The target is a YdhG-like domain-containing protein from Cohaesibacter.

Target sequence: MTQSLDKMSKDVEAAFAAFPDPARMALLTVRRWIHEIAGARSDVGAIHEEVKWGQPSFATRPKTGCPIRLGMPKDGRSAALYVPCQSKLIAQLREHYDASPPANWQFEGKRAIHFDPTKPLPETELRHAITLGLTYYSAKRD

Starting minibinder: SVDPSNMSLKELKSYLLSLVYEFKEKGVEKTEAHKILKEQIKIAEKALEERYGEEVIDDIKDFIDLAMYELED

Predicted structure:
Amino acid sequence: MTQSLDKMSKDVEAAFAAFPDPARMALLTVRRWIHEIAGARSDVGAIHEEVKWGQPSFATRPKTGCPIRLGMPKDGRSAALYVPCQSKLIAQLREHYDASPPANWQFEGKRAIHFDPTKPLPETELRHAITLGLTYYSAKRD
Amino acid sequence: SVDPSNMSLKELKSYLLSLVYEFKEKGVEKTEAHKILKEQIKIAEKALEERYGEEVIDDIKDFIDLAMYELED
């Protein structure tokens, strides 16, 4: 799919281009899921992309969610989805998946989900994490 | 006048947060605010990593990112 990505700023485009394959392609796939989820849900604000600390960052306007970042951990091989370490998202996901951990999925600390970009991506589980992130503040009203 | 490399972790977080509030109050453009914060963190980076391990810088960056995001209108 080459349509709809023409709004990527030069800085965001450069940040994705700097990732080596296969991580770059996997992270672009996760980017697509972020936009698909936001576009399909009335409780998620418009996605605003920027580069923070050298990493693509996704925020919502209005603030329905917390910021999400994409990048590579220091191991140089994995791809990662990051959420703020002060959020409770990683703890929530750990509890949810405790009994049945997803394939190709490792939690790191309080801020990261790592996955191997050379293997099938855990799409259902990554979409779940993205949804929780994009509705972080809307969901807390419950 | 302030030297981040001599601060404790708690002092650095408080200092950076005070800058975030100042930037909001003065209407500093987001890109410029982020640049200044990045420079301050870089000054302290080596000292903090030596004392607290390499993940501490990521934790500080997350702390600041969320603080800036929460202050946005």
């Amino acid at each position: 799919m080459t349509q709809s990505l023409d709004k990527m700023s030069k800085d965001v485009e450069a940040a994705f281009a700097a990732f080596p394959d296969p991580a770059r392609m996997a992270l672009l796939t996760v980017r697509r899921w972020i936009h698909e989820i936001a576009g399909a849900r009335s409780d998620v604000g418009a996605i605003h992309e920027e580069v923070k600390w050298g990493q693509p960052s996704f925020a919502t306007r209005p603030k329905t969610g917390c910021p999400i970042r994409l990048g590579m951990p220091k191991d140089g091989r994995s791809a990662a989805l990051y959420v703020p370490c002060q959020s409770k998202l990683i703890a929530q996901l750990r509890e949810h998946y405790d009994a049945s951990p997803p394939a190709n999925w490792q939690f790191e600390g309080k801020r990261a989900i790592h996955f191997d970009p050379t293997k099938p991506l855990p799409e259902t589980e990554l979409r779940h994490a993205i949804t929780l992130g994009l509705t972080y503040y809307s969901a807390k009203r419950d | 006048s302030v030297d981040p490399s001599n601060m404790s972790l708690k002092e650095l977080k408080s200092y950076l947060l005070s800058l975030v509030y100042e930037f909001k109050e003065k209407g500093v453009e987001k890109t410029e605010a982020h640049k200044i914060l990045k420079e301050q963190i870089k000054i302290a980076e080596k000292a903090l990593e030596e004392r607290y391990g390499e993940e501490v810088i990521d934790d500080i960056k997350d702390f600041i990112d969320l603080a800036m995001y929460e202050l946005e209108d």

Every structure and every effect on binding described here is a computational prediction, not a measurement.

The first round tried L66F, in the binder's third helix, and predicted affinity stayed about the same. Leucine had rested against the target's Pro84, while phenylalanine also reached Pro67 and Gln86. The larger side chain fitted without a clear benefit, so the starting design stayed.

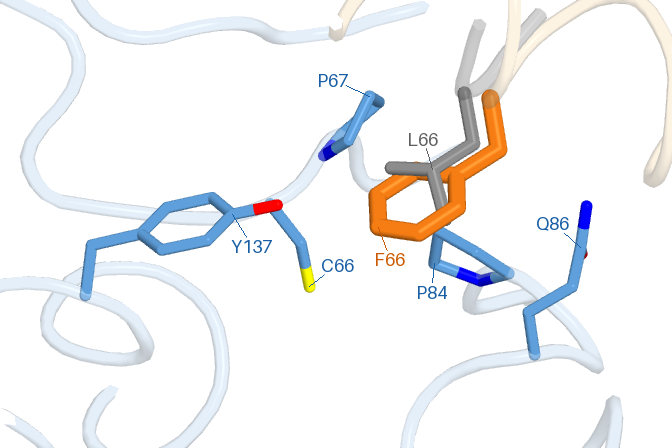
L66F near the target's Pro67, Pro84 and Gln86, with the old side chain in gray, the new one in orange and target residues in blue. Throughout, dashed lines are the polar contacts of just the one model drawn; the text follows the consensus of the predictions, so the two can differ.

With K61F, in the same helix, modelled engagement of the target was essentially unchanged. Lysine and phenylalanine both lay against the target's Trp53. Lysine's long hydrocarbon stem may already supply what that ring needs here, and it was retained.

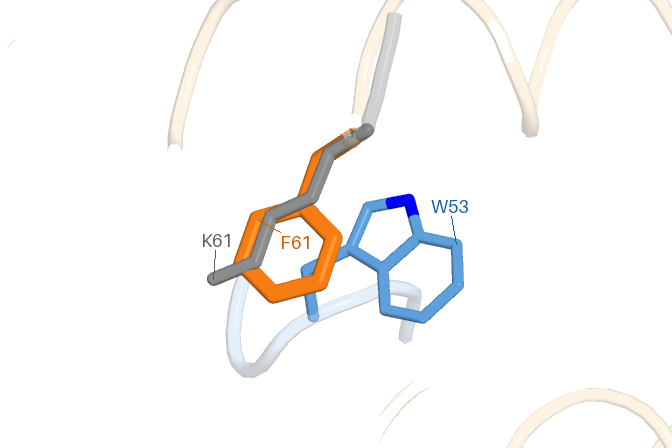
K61F beside the target's Trp53.

The H34Q+K38E form of the binder, altered in the second helix, was predicted to grip more tightly. Histidine had touched the target's Lys52 and Trp53, whereas glutamine kept only Lys52. Position 38 stayed against Trp53 as its charge flipped. A more negative binder may suit this lysine- and arginine-rich surface, though neither substitution can be credited alone. Both were carried forward.

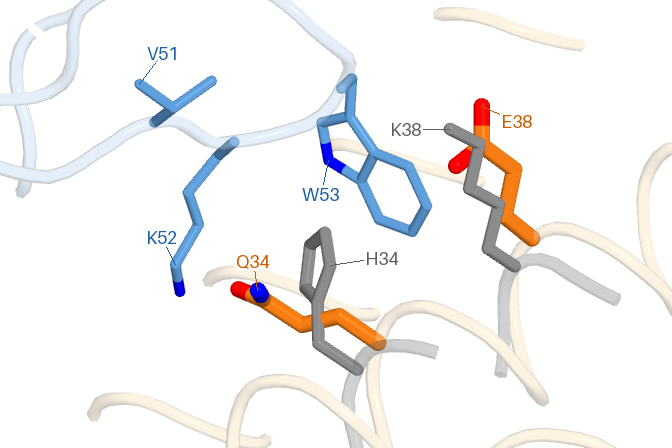
H34Q+K38E with the target's Val51, Lys52 and Trp53.

The computed effect of E70F, late in the third helix, was a large improvement. Glutamate had hydrogen-bonded to the target's Tyr137 and, through the backbone, to Lys63. Phenylalanine traded those bonds for nonpolar contact with both residues, and the binder's Leu66 now reached the target's Pro67. A tyrosine ring and a lysine stem plausibly make better surroundings for an aromatic group than for a charge. This became the best design so far.

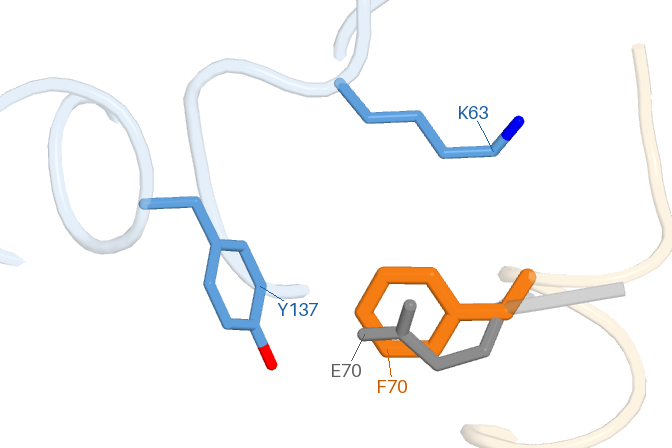
E70F with the target's Lys63 and Tyr137.

Next came I41V+L66V+Y69M, which weakened predicted affinity. In the second helix, Val41 still touched the target's Trp53. In the third, Val66 kept Pro84 but lost Pro67 and Gln86. Methionine at 69 lay against the target's Lys63, Pro67 and Tyr137 but could not reproduce tyrosine's hydrogen bonds to Thr60 and the Gly65 backbone. Either loss could have mattered, and the set was dropped.

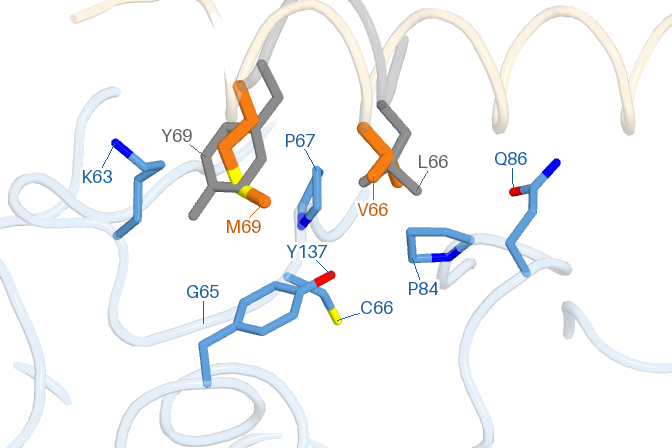
Y69M and L66V among the target's Lys63, Gly65, Pro67, Pro84, Gln86 and Tyr137.

Modelled engagement also waned with D58Y+Y69M. Tyr58, in the third helix, stayed against the target's Arg111 but gave up aspartate's salt bridge, and the binder's Asp62 lost its bridge to that arginine too. Met69 again lacked tyrosine's hydrogen bonds. The costs could not be separated, and neither substitution was kept.

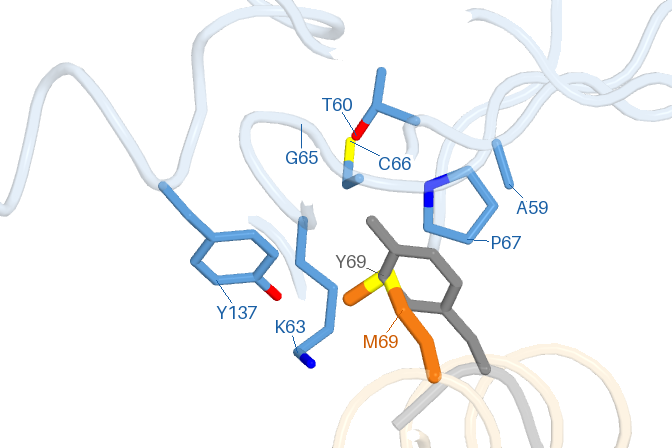
Y69M near the target's Thr60, Lys63, Gly65, Pro67 and Tyr137.

The D62E+D65P+D73H form was predicted to hold far less tightly, and it could not be placed reliably on the target. Before the change, both third-helix aspartates had formed salt bridges with the target's Arg69. Asp62 had also bonded to Arg111 and the Cys85 backbone, and Asp65 to Trp53, while Asp73, at the binder's tail, was peripheral. Proline removes a charge and tends to break helices, making it a likely but unproven culprit. The variant was discarded.

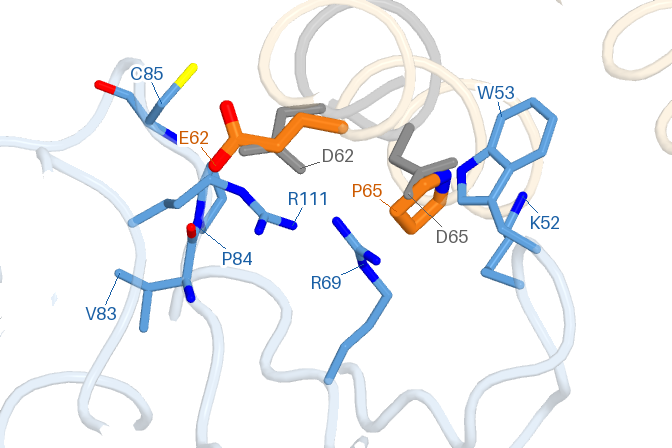
D62E and D65P, laid onto the earlier design's pose, near the target's Trp53, Arg69, Cys85 and Arg111.

For I41L+E49K+D65K, the computed result was a steep reduction, again with no dependable binding pose. In the second helix, Ile41 had touched the target's Trp53 and Glu49 had grazed Lys74. Lysine at 65 would replace a salt bridge to the target's Arg69 with a like charge, and lysine at 49 would add another near Lys74. Repulsion is a reasonable guess, and none of the three survived.

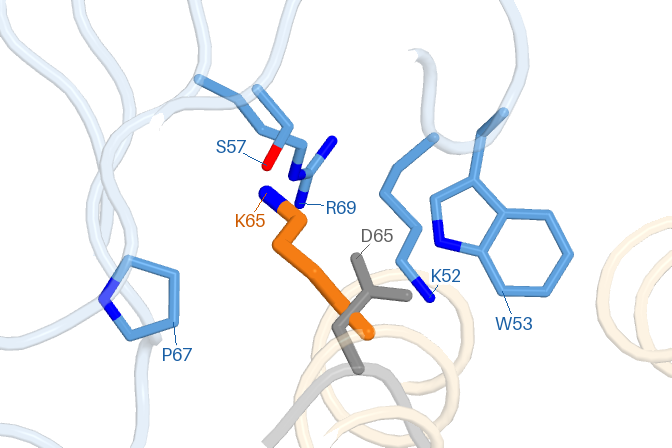
D65K, laid onto the earlier design's pose, near the target's Lys52, Trp53 and Arg69.

Y69M was then tried alone, and it lowered predicted affinity. Methionine picked up the target's Tyr137 but lost Ala59 and the hydrogen bonds to Thr60 and Gly65. The binder's Phe70 also slipped off Lys63. Nonpolar contact by itself seemed insufficient here, so tyrosine stayed. This substitution could also account for the declines in rounds five and six.

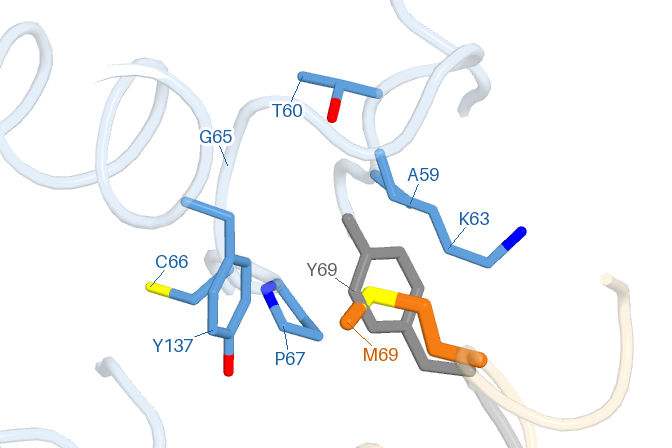
Y69M with the target's Ala59, Thr60, Lys63, Gly65, Pro67 and Tyr137.

With I64F+Y69L, both in the third helix, modelled engagement fell sharply and the pose became uncertain. Ile64 had sat against the target's Trp53, where phenylalanine might be too bulky. Leucine at 69, like methionine, has no side-chain group for hydrogen bonding. Either could have contributed, and the pair was set aside.

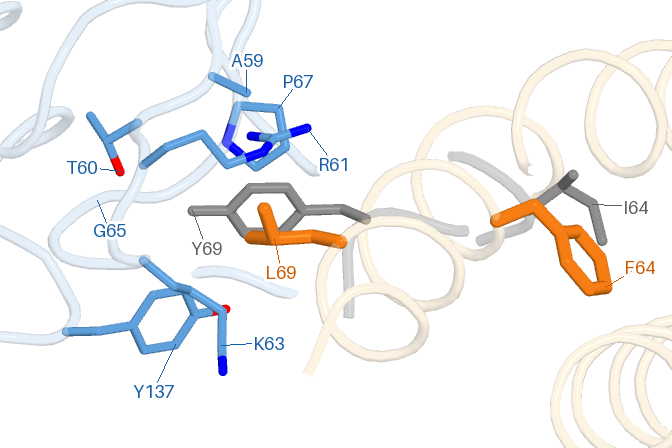
Y69L and I64F, shown with the target's Thr60, Lys63, Gly65, Pro67 and Tyr137.

The L9S+I41V+D58Y form was expected to grip more tightly. Position 9, in the first helix, made no lasting target contact with either side chain, and Val41 kept isoleucine's contact with the target's Trp53. Tyr58 lay against Arg111 and hydrogen-bonded to it in place of the salt bridge. Elsewhere, the binder's Glu38 gained a hydrogen bond to the Trp53 backbone and its Asp59 gained one to Gln86, although Asp62 lost its bridge to Arg111. The source of the gain was unclear, and all three substitutions entered the best design so far.

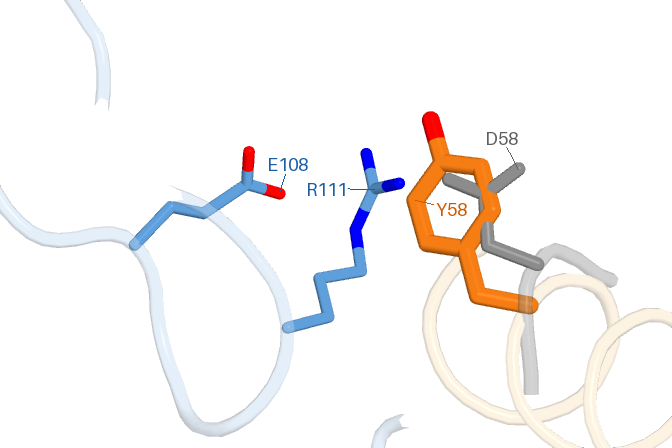
D58Y beside the target's Glu108 and Arg111.

Judged against that design, L66V alone reduced computed binding. Leucine had spanned the target's Pro67, Pro84 and Gln86, but valine reached only Pro84. Since phenylalanine had been tolerated, this patch probably needs a side chain with at least leucine's reach. Leucine stayed.

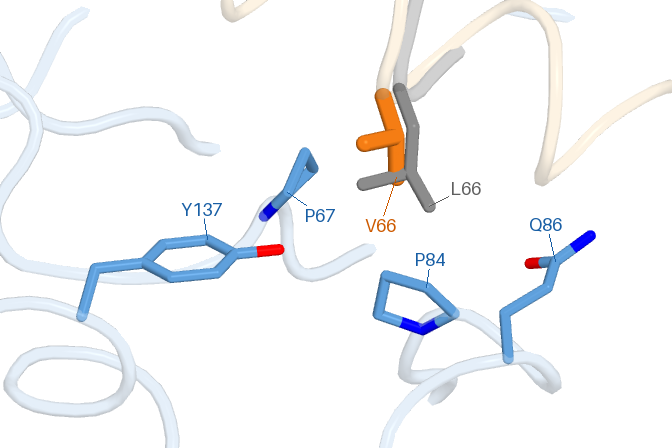
L66V with the target's Pro67, Pro84, Gln86 and Tyr137.

E25D, in the first helix, left predicted affinity about where it was. Neither acid made steady contact with the target, so little effect would be expected from shortening it. The substitution was not adopted.

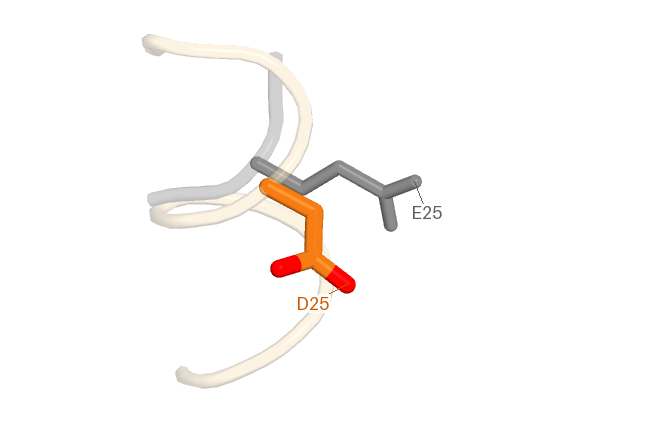
E25D, with no target residue close enough to be drawn.

Modelled engagement held steady with K61M. Methionine touched the target's Trp53 just as lysine and phenylalanine had, suggesting that nonpolar contact matters more than charge at this position. Lysine again remained.

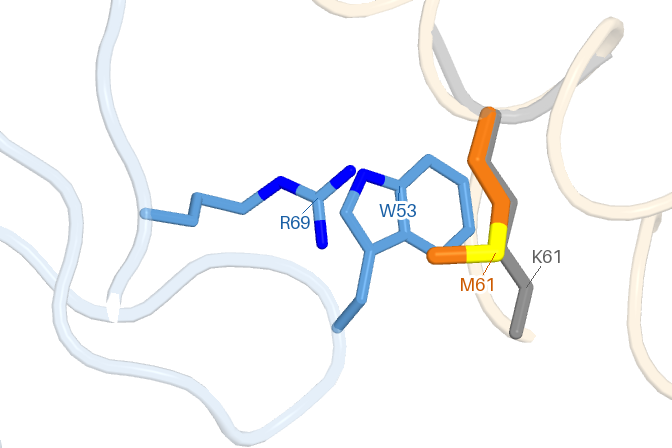
K61M near the target's Trp53 and Arg69.

The E54A+L66V form was predicted to grip far less tightly. Val66 again touched only the target's Pro84, while alanine at 54, early in the third helix, gave up a salt bridge to Lys74. The drop exceeded that of L66V alone, which suggests that the bridge was useful. Both substitutions were rejected.

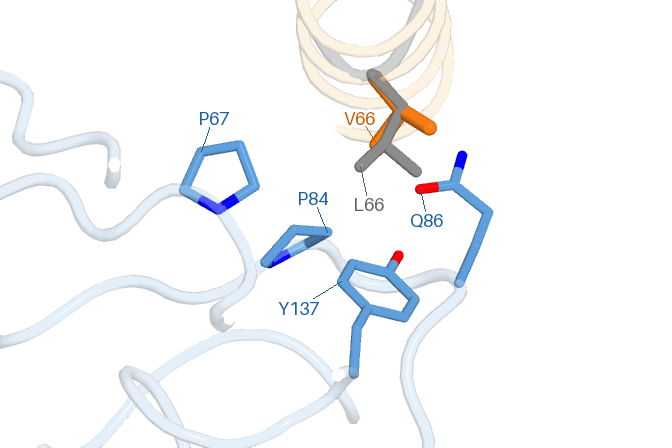
L66V near the target's Pro67, Pro84, Gln86 and Tyr137.

The computed effect of L66V+Y69M was a large reduction. Val66 kept both target prolines this time but lost Gln86, and Met69 lost the hydrogen bonds to Thr60 and Gly65. These side chains sit a helical turn apart, and their separate costs appeared to accumulate. The pair was dropped.

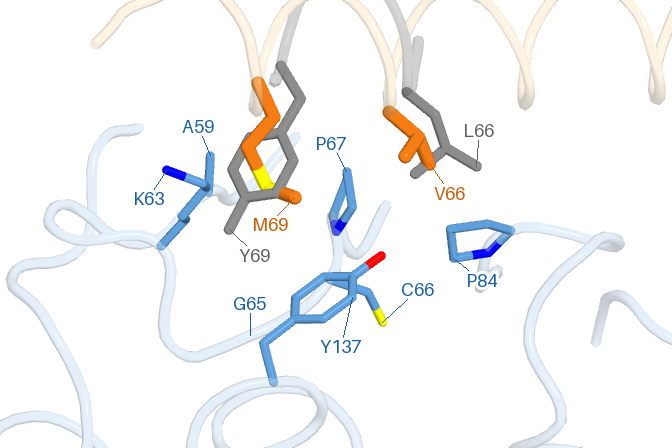
Y69M and L66V with the target's Lys63, Gly65, Pro67, Pro84 and Tyr137.

K30S+Y58D+Y69Q made little difference to predicted affinity. In the second helix, serine gave up Lys30's bonds to the target's His48 and Glu50, but also removed a positive charge near Arg61. Asp58 restored the salt bridge to Arg111, and the binder's Asp62 regained its own. Gln69 lost the bond to Thr60 yet, unlike methionine, kept the one to the Gly65 backbone. That bond may matter more than the aromatic ring, although the other substitutions could have masked a loss. The best design so far was unchanged.

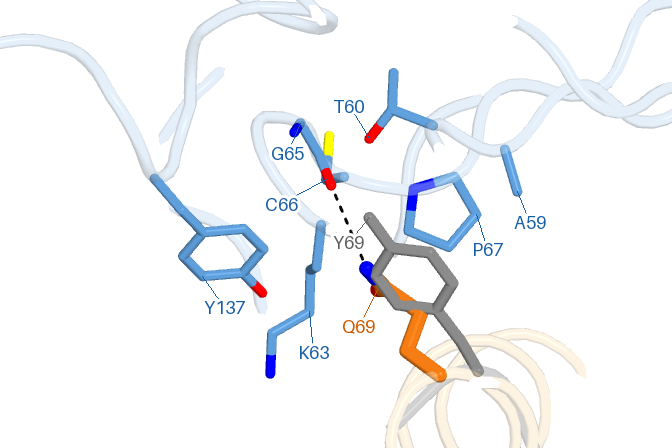
Y69Q with the target's Thr60, Lys63, Gly65, Pro67 and Tyr137.

With E25D+L66V+L71V, modelled engagement weakened. Neither position 25 nor position 71, at the end of the third helix, made lasting target contact before or after. Val66 lost the target's Pro67 and Gln86, which was probably enough to explain the decline. None was kept.

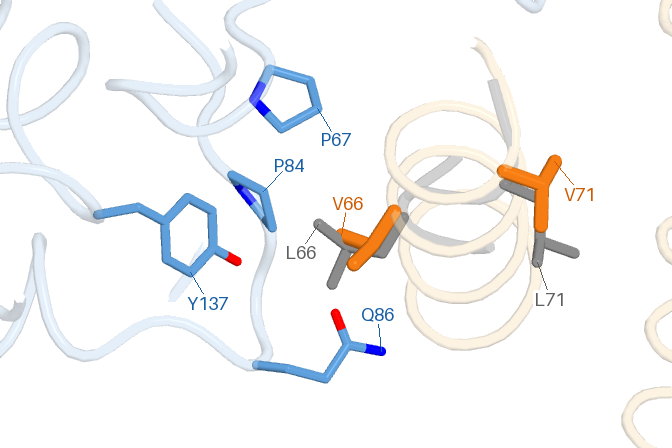
L66V and L71V, shown with the target's Pro67, Pro84, Gln86 and Tyr137.

The Y52E+L66V form was likewise expected to hold less tightly. The binder's position 52, in the second helix, had no steady target contact as either residue, while Val66 again reached only the target's Pro84. The result resembled L66V alone, and the variant was discarded.

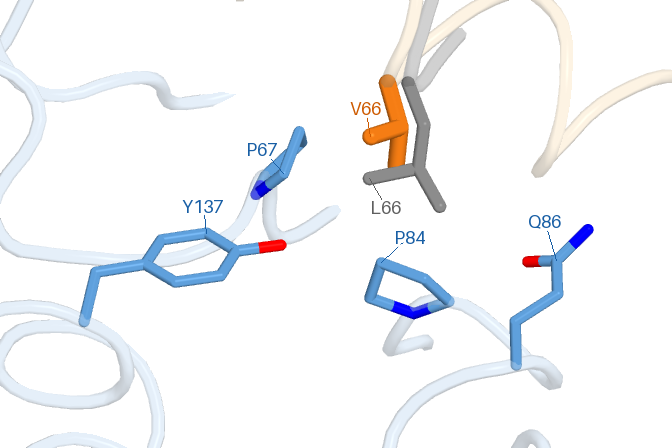
L66V beside the target's Pro67, Pro84, Gln86 and Tyr137.

The best design overall came from round eleven and carried L9S+H34Q+K38E+I41V+D58Y+E70F. It had a confidently modelled interface and was predicted to bind far better than the starting design.

Final sequence: SVDPSNMSSKELKSYLLSLVYEFKEKGVEKTEAQKILEEQVKIAEKALEERYGEEVIYDIKDFIDLAMYFLED

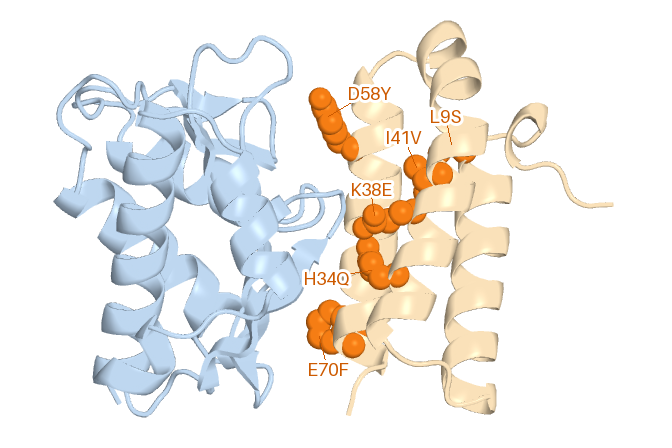
The final complex, with the target in pale blue, the binder in pale orange and the side chains that differ from the start as orange spheres.

For this target, the predictions favor a binder whose third helix carries most of the interface, supported by the second. They favor phenylalanine at binder position 70 against the target's Lys63 and Tyr137, the clearest single gain. Position 66 needs the reach of leucine or phenylalanine to cover the target's Pro67, Pro84 and Gln86. Position 69 appears to need a side chain that can hydrogen-bond to the target's Gly65 backbone, with tyrosine the best supported choice. Binder positions 38, 41, 61 and 64 surround the target's Trp53, and 61 accepts lysine, methionine or phenylalanine.

The predictions also favor keeping the binder's Asp62 and Asp65 opposite the target's Arg69, and its Glu54 opposite Lys74, although these were only changed in combination with other substitutions. Gln34 and Glu38 helped as a pair, and either tyrosine or aspartate at 58 can partner the target's Arg111. The choices to avoid are valine at 66, purely nonpolar replacements at 69 and, more tentatively, proline or a positive charge at 65.